Reshaping a nanobody against a ketosteroid isomerase homolog

An arginine stands on a helix of the ketosteroid isomerase homolog from Jiangella, offering a binder both a long flank to lean on and a charged tip to pair with. Here a nanobody is mutated against that surface, each step building on the best design so far, the parent sequence. All structures and binding effects are computed, not measured.

Target sequence: MDTTEITALLDARSAAIHAKDLDRLMSFYADDIVYFDVVPPLFYAGADAMRDRFADWFARWSGPIGQQTEDVHVEDGGDVAVVRMLIRTSGTLATGREVGYWVRATDGLRRGAGGWTIAHEHVSLPVEFPQGTAAMHLVPGG

Starting nanobody: QVQLVESGGGLVQAGGSLRLSCAASGSNFSTKPVGWYRQAPGKQRELVAAIFSRGYTDYADSVKGRFTLSRDNAKNTVYLQMNSLKPEDTAVYYCNVVQTSSYWGQGTQVTVSS

Predicted complex (target, then binder):
Amino acid sequence: MDTTEITALLDARSAAIHAKDLDRLMSFYADDIVYFDVVPPLFYAGADAMRDRFADWFARWSGPIGQQTEDVHVEDGGDVAVVRMLIRTSGTLATGREVGYWVRATDGLRRGAGGWTIAHEHVSLPVEFPQGTAAMHLVPGG
Amino acid sequence: QVQLVESGGGLVQAGGSLRLSCAASGSNFSTKPVGWYRQAPGKQRELVAAIFSRGYTDYADSVKGRFTLSRDNAKNTVYLQMNSLKPEDTAVYYCNVVQTSSYWGQGTQVTVSS
Repeated sequence: MDTTEITALLDARSAAIHAKDLDRLMSFYADDIVYFDVVPPLFYAGADAMRDRFADWFARWSGPIGQQTEDVHVEDGGDVAVVRMLIRTSGTLATGREVGYWVRATDGLRRGAGGWTIAHEHVSLPVEFPQGTAAMHLVPGG
Repeated sequence: QVQLVESGGGLVQAGGSLRLSCAASGSNFSTKPVGWYRQAPGKQRELVAAIFSRGYTDYADSVKGRFTLSRDNAKNTVYLQMNSLKPEDTAVYYCNVVQTSSYWGQGTQVTVSS
């Protein structure tokens, strides 16, 4: 099992986000990507919709967007892989506020002639009940 | 390109309210993140509130809880509702696309008297 190619992809994706390099970021995603974000709508279908979401997201930050991945697990099935991880997103918002929060991420990857691409991505936060609010304060290890 | 014009400023007593308008012309208004900035004399221009294409908003700590942004895409307008105004809110207020280095309008003066 060779997970080095997939972890290199994840590292390159984190670097593209850090640099706000939208073209490079989108190169890791399939044209037919289905993306579940933490914000509406319920899902994003296709690379164009995902690109628009990422552009809007990049505009929130006045500087680099920190991406720290933890608890990465790769299940490699040959031509299909599943990756689960925790991601800390951090930096300075355009309003000057410093933020940092952990999300859960799952990627479904497909191997093609040019290597691995992400065909599905799911990003989530736990919900606090009964309030129905996102738990933005949780960290790995509890 | 989006062209933005500010209005709605004026003189108000502390504790009062004002509503600023940012009227847009041009294409793609509904896809652009729009922010309200302010500049007091001798200070740098600062972003105090921003509304993004999906309607979520970010606020500077200094105005959070008092200022509310909204967007009416049918009217190509962004509104800043300012409540519980303080003398420290006195400034010229500008709207612009977030993180642009391009054209700034004339702004609209807000003066909060004590």

Numbering runs sequentially along each chain, and residues are the nanobody's unless marked as the target's. At the start, Phe52, Tyr56 and Asp58 of the CDR2 loop meet that arginine, target Arg60.

Does the binder attach better after mutating tyrosine 56 to valine and threonine 100 to serine?

Prediction: Yes, it attaches better, and this becomes the parent sequence. Val56 gives up the tyrosine's hydrogen bonds to target Arg53 and Asp56 but still rests against target Arg60, so a compact nonpolar group may be enough here. Position 100, in CDR3, has no lasting contact either way, though its share cannot be separated.

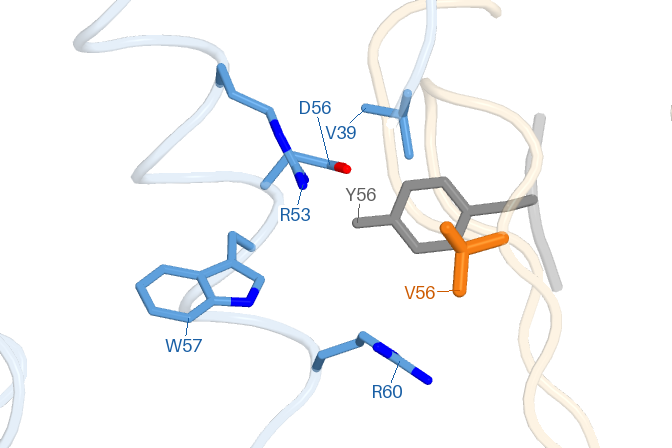
Tyrosine 56 to valine, with the old side chain gray, the new one orange, and target residues including Arg53, Asp56 and Arg60 blue. Dashes in these pictures mark polar contacts in a single prediction; a bond that most other predictions lack is treated as absent in the text.

True or false: phenylalanine 52 to leucine, arginine 54 to alanine and tyrosine 59 to asparagine would favor binding?

Prediction: False; they would strongly disfavor it, and no reliable pose emerges. In the parent sequence, Phe52 lies across target Asp56, Ala59 and Arg60, Arg54 touches target Val39 and hydrogen-bonds to target Tyr44, and Tyr59 only grazes the surface. Shrinking all three probably removes too much of CDR2's support.

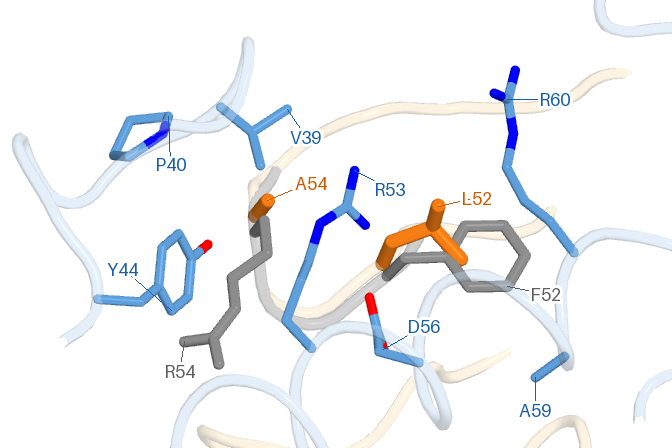
Phenylalanine 52 to leucine and arginine 54 to alanine, overlaid on the parent pose near target Tyr44, Asp56 and Arg60.

Is arginine 54 to tyrosine, with aspartate 58 to tryptophan, a favorable change?

Prediction: No, it is highly unfavorable, and the binder's placement becomes uncertain. Asp58 forms a salt bridge with target Arg60 and sits against target Leu93. A bulky, neutral tryptophan cannot replace that charge pairing, a plausible cause, although the contacts of Arg54 are also at stake.

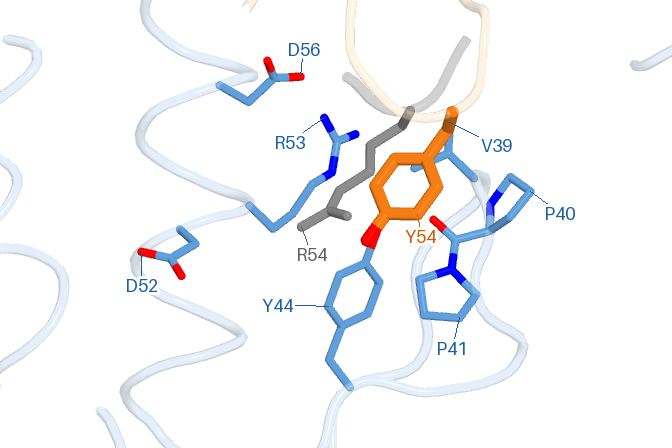
Arginine 54 to tyrosine, overlaid on the parent pose near target Val39, Pro41 and Tyr44.

Do phenylalanine 52 to aspartate and arginine 54 to valine improve, impair or maintain binding?

Prediction: They likely impair it severely. The new aspartate pairs with target Arg53 and Arg60 but sits near the like charge of target Asp56, while Val54 keeps only target Val39. Asp58 trades its bridge to target Arg60 for one to target Arg97, which Asp61 loses. The new charge pairs apparently cannot repay this rearrangement.

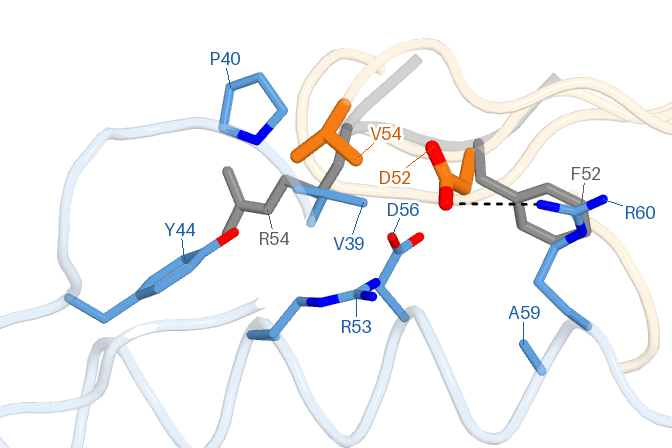
Phenylalanine 52 to aspartate and arginine 54 to valine, with target Val39, Arg53, Asp56 and Arg60.

After tyrosine 59 to leucine and valine 98 to isoleucine, does the binder hold on better?

Prediction: No, it holds far less well. Both positions only skim the target before and after. In CDR3, Gln99 loses its hydrogen bond to the backbone of target Ala59, but the contacts hardly explain so large a drop.

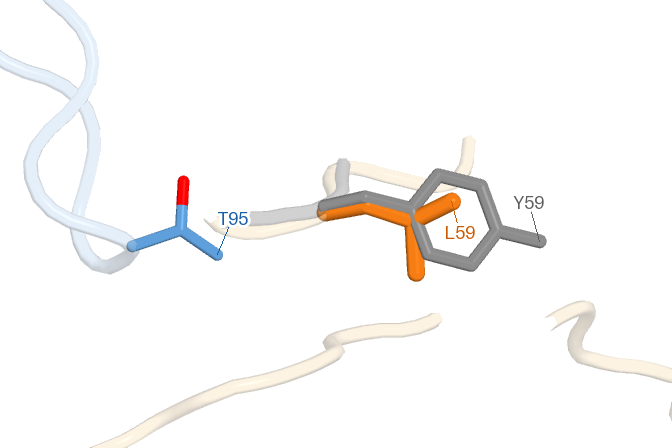
Tyrosine 59 to leucine, beside target Thr95.

True or false: serine 53 to alanine and arginine 54 to leucine would help binding?

Prediction: False; they would hurt it greatly. Ala53 keeps the backbone hydrogen bond to target Asp56 but lacks the hydroxyl for the side-chain one. Leu54 leans on target Tyr44 and Arg53, without the arginine's hydrogen bond or its contact with target Val39. Aliphatic side chains may be a poor match for this partly polar patch.

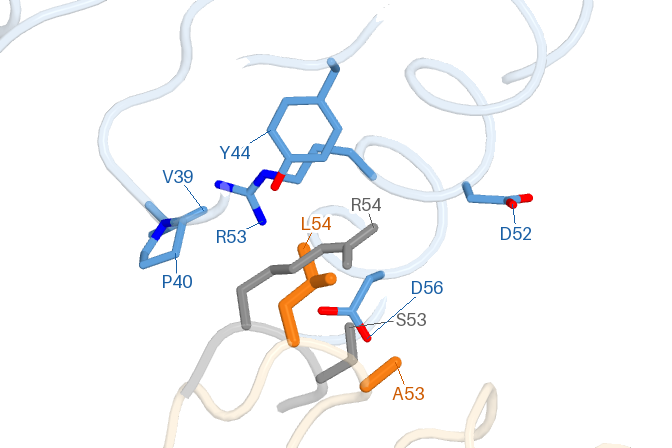
Serine 53 to alanine and arginine 54 to leucine, with target Tyr44, Arg53 and Asp56.

Is it favorable to combine phenylalanine 52 to tyrosine, valine 56 to tyrosine and glutamine 99 to glycine?

Prediction: No, it is very unfavorable. Tyr52 covers the same residues as phenylalanine, and Tyr56 recovers its hydrogen bonds to target Arg53 and Asp56. Gly99, however, loses the glutamine's bonds to the backbone of target Ala59 and Trp61. That loss, or crowding between the tyrosines, could be responsible.

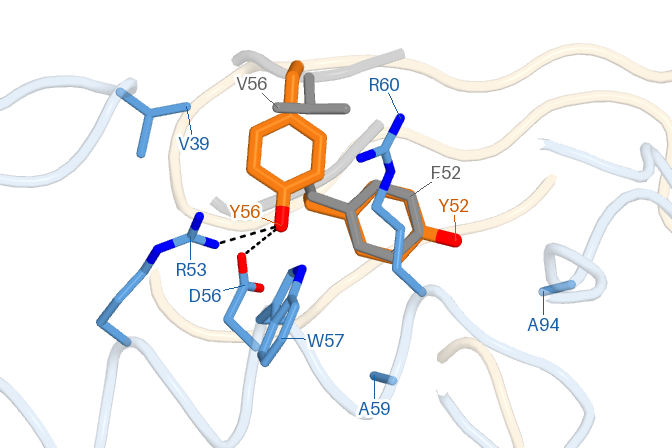
Phenylalanine 52 to tyrosine and valine 56 to tyrosine, with target Arg53, Asp56, Ala59 and Arg60.

What do aspartate 58 to alanine and tyrosine 59 to aspartate do to binding?

Prediction: They likely impair it badly, leaving no trustworthy pose. Alanine cannot form the salt bridge to target Arg60, and an acid one position along, where tyrosine brushes target Thr95 and Arg97, seems to be no substitute.

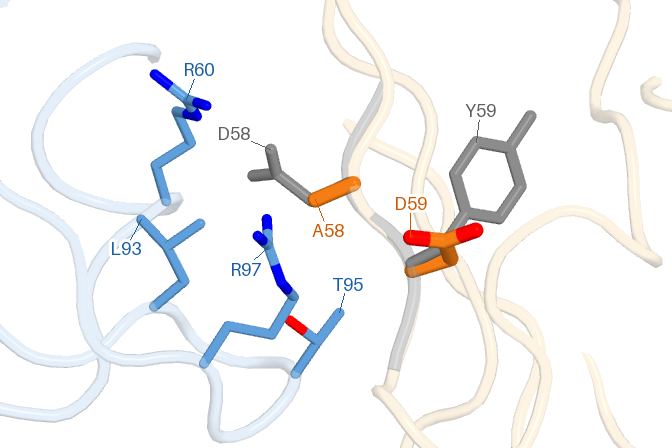
Aspartate 58 to alanine and tyrosine 59 to aspartate, overlaid on the parent pose near target Arg60, Leu93, Thr95 and Arg97.

Does the binder attach better with serine 53 to arginine and arginine 54 to tyrosine?

Prediction: Yes, it attaches better, and both mutations join the parent sequence. The binder's Arg53 keeps the backbone hydrogen bond to target Asp56 and adds a salt bridge to target Asp52. Tyr54 drops the hydrogen bond to target Tyr44 but spreads its ring over target Pro41, Tyr44, Asp52, Arg53 and Asp56. Matched charge and broader packing may both help. Since Tyr54 fits here, its earlier failure more likely reflects the accompanying Trp58.

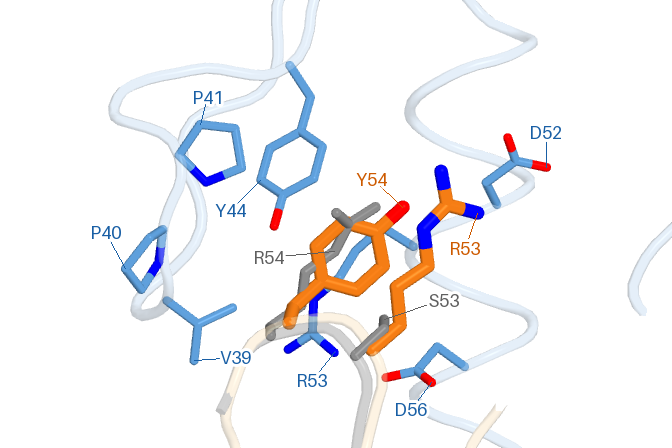
Serine 53 to arginine and arginine 54 to tyrosine, with target Pro41, Tyr44, Asp52 and Asp56.

True or false: phenylalanine 52 to leucine and aspartate 58 to isoleucine would strengthen binding?

Prediction: False; they would weaken it sharply, and the complex cannot be modelled with confidence. The parent sequence holds target Arg60 with both a flat ring and a negative charge. Branched hydrocarbons supply neither, which probably undoes that grip.

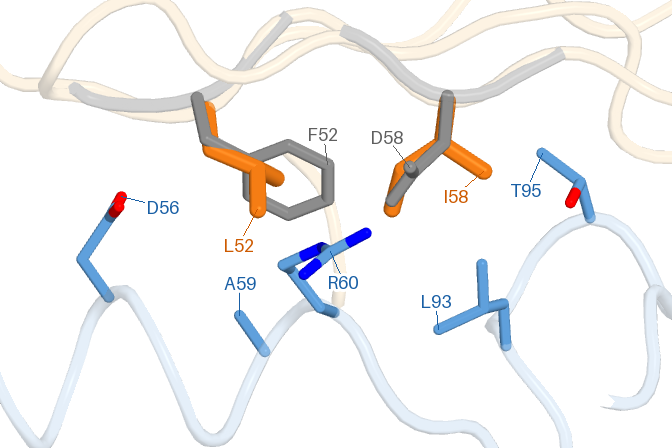
Phenylalanine 52 to leucine and aspartate 58 to isoleucine, overlaid on the parent pose near target Ala59, Arg60 and Leu93.

Are phenylalanine 29 to isoleucine, tyrosine 59 to aspartate and serine 101 to aspartate favorable together?

Prediction: Yes, they are favorable, and all three are carried forward. Where tyrosine made only glancing contact, Asp59 forms backbone hydrogen bonds with target Thr95 and Arg97 and a salt bridge to the latter. Positions 29, in CDR1, and 101, in CDR3, never settle against the target, so Asp59 is the likeliest contributor, though it is not isolated. This time it supplements Asp58 instead of standing in for it.

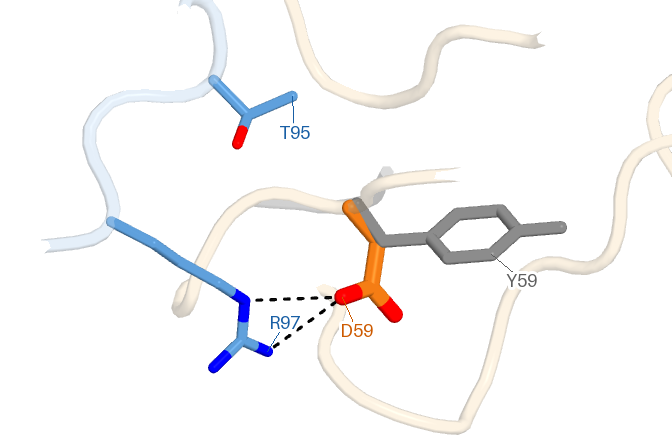
Tyrosine 59 to aspartate, with target Thr95 and Arg97.

Is binding improved, impaired or maintained by proline 33 to tyrosine and tyrosine 54 to phenylalanine?

Prediction: It is likely much impaired, with no dependable pose. Pro33, in CDR1, lightly touches target Asp56 and Ala59, and a large ring there may crowd the helix or reshape the loop. Position 54 loses only a hydroxyl, but that could matter too.

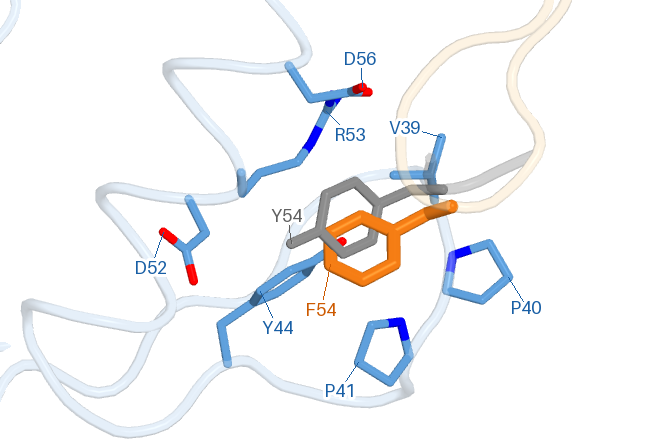
Tyrosine 54 to phenylalanine, overlaid on the parent pose near target Pro41, Tyr44 and Asp52.

Is attachment better after arginine 53 to phenylalanine, tyrosine 54 to phenylalanine and aspartate 59 to tyrosine?

Prediction: No, it is far worse. Phe54 preserves the ring's packing, but Phe53 loses the salt bridge to target Asp52, and Tyr59 gives up the bonds to target Thr95 and Arg97. Packing by Asp58, Lys64 and Gln99 also thins. The missing charge pairs are a reasonable explanation.

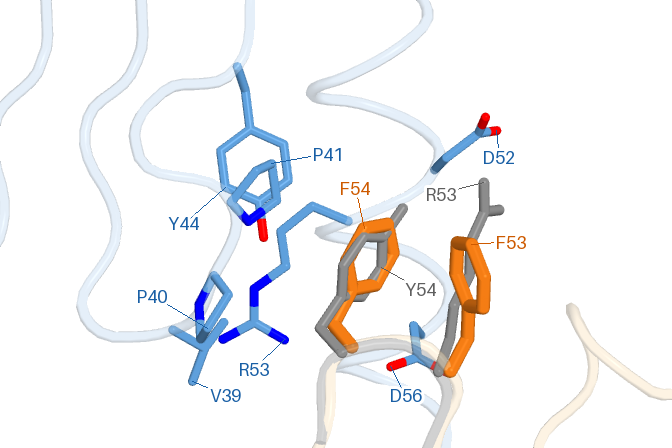
Arginine 53 to phenylalanine and tyrosine 54 to phenylalanine, with target Tyr44, Asp52 and Asp56.

True or false: phenylalanine 52 to valine and tyrosine 54 to phenylalanine would favor binding?

Prediction: False; they would heavily disfavor it, and the binder finds no convincing placement. Valine is probably too short to cover target Asp56, Ala59 and Arg60 as the ring does. Phe54 keeps its packing in the previous step, which points toward position 52 without clearing either mutation.

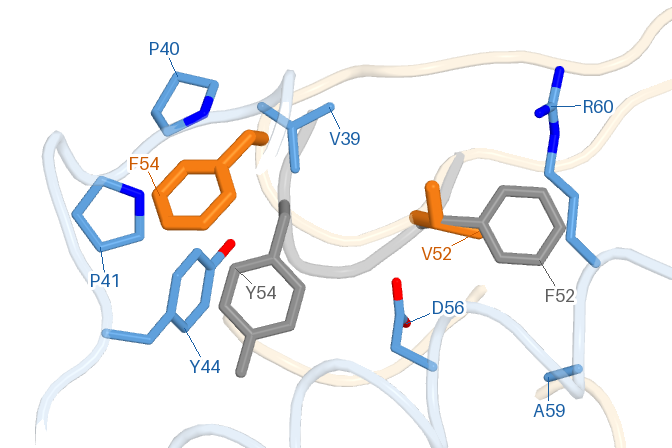
Phenylalanine 52 to valine and tyrosine 54 to phenylalanine, overlaid on the parent pose near target Tyr44, Asp56 and Arg60.

Would valine 56 to tyrosine, aspartate 59 to tyrosine and serine 102 to lysine be a favorable change?

Prediction: No, it would be unfavorable. Tyr56 adds contact with target Val39 and a hydrogen bond to target Arg53, while position 102, in CDR3, has no steady partner before or after. Tyr59 again forfeits the bonds to target Thr95 and Arg97, and Lys64 and Gln99 lose packing, which may outweigh the additions.

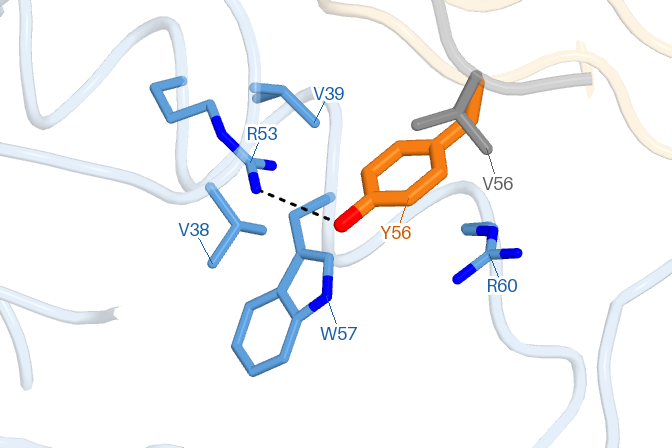
Valine 56 to tyrosine, with target Val39, Arg53 and Arg60.

How does binding fare with phenylalanine 52 to tryptophan, tyrosine 54 to glutamine and aspartate 58 to asparagine?

Prediction: It is likely impaired by a wide margin, and the pose is left in doubt. Tryptophan may be too large against the helix, glutamine lacks the ring that meets target Pro41 and Tyr44, and asparagine has no charge for target Arg60. Any of these could contribute.

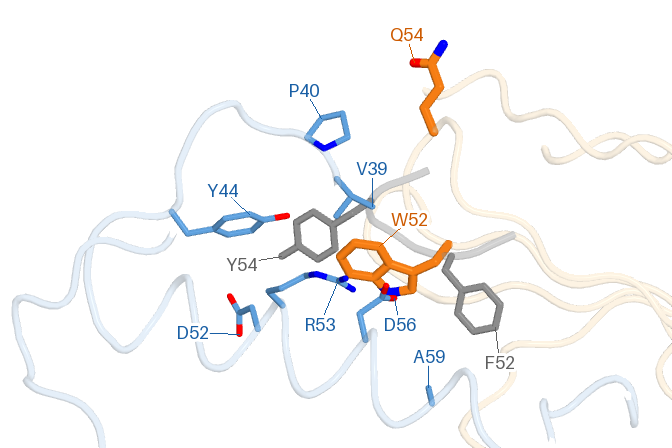
Phenylalanine 52 to tryptophan and tyrosine 54 to glutamine, overlaid on the parent pose near target Tyr44, Asp56 and Ala59.

The best design overall carries Ile29, Arg53, Tyr54, Val56, Asp59, Ser100 and Asp101. It is predicted to bind far better than the start, with a confidently modelled interface.

Final sequence: QVQLVESGGGLVQAGGSLRLSCAASGSNISTKPVGWYRQAPGKQRELVAAIFRYGVTDDADSVKGRFTLSRDNAKNTVYLQMNSLKPEDTAVYYCNVVQSDSYWGQGTQVTVSS

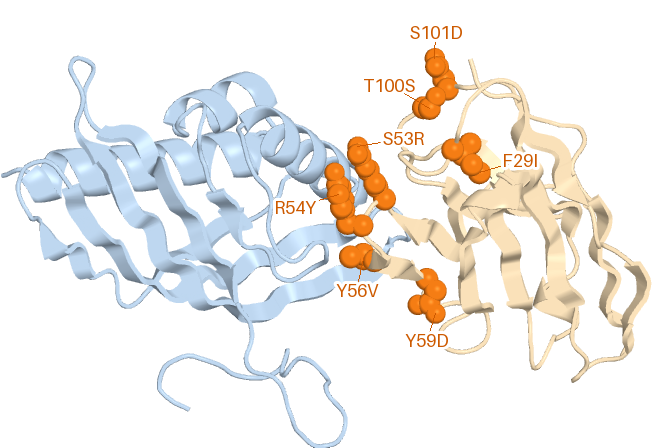
The whole final complex, with the target pale blue, the binder pale orange and side chains that differ from the start as orange spheres.

The predictions favor an interface carried by CDR2. Around target Arg60, they prefer phenylalanine at 52, a compact valine at 56 and aspartate at 58. To one side, they favor arginine at 53 for target Asp52, together with tyrosine at 54 against target Pro41 and Tyr44. To the other, they favor a second aspartate, at 59, for target Arg97. Framework residues Leu47, Ala60 and Asp61 add support along target Ala94 to Arg97, and Gln99 rests on target Ala59.

The predictions argue most against replacing Phe52 or Asp58, since every variant that does so fares far worse. They also discourage nonpolar replacements at 53 and 54, and adding hydrogen bonds or salt bridges at the cost of established contacts. Because the mutations always come in groups, these preferences are firmer for the combinations than for any single residue.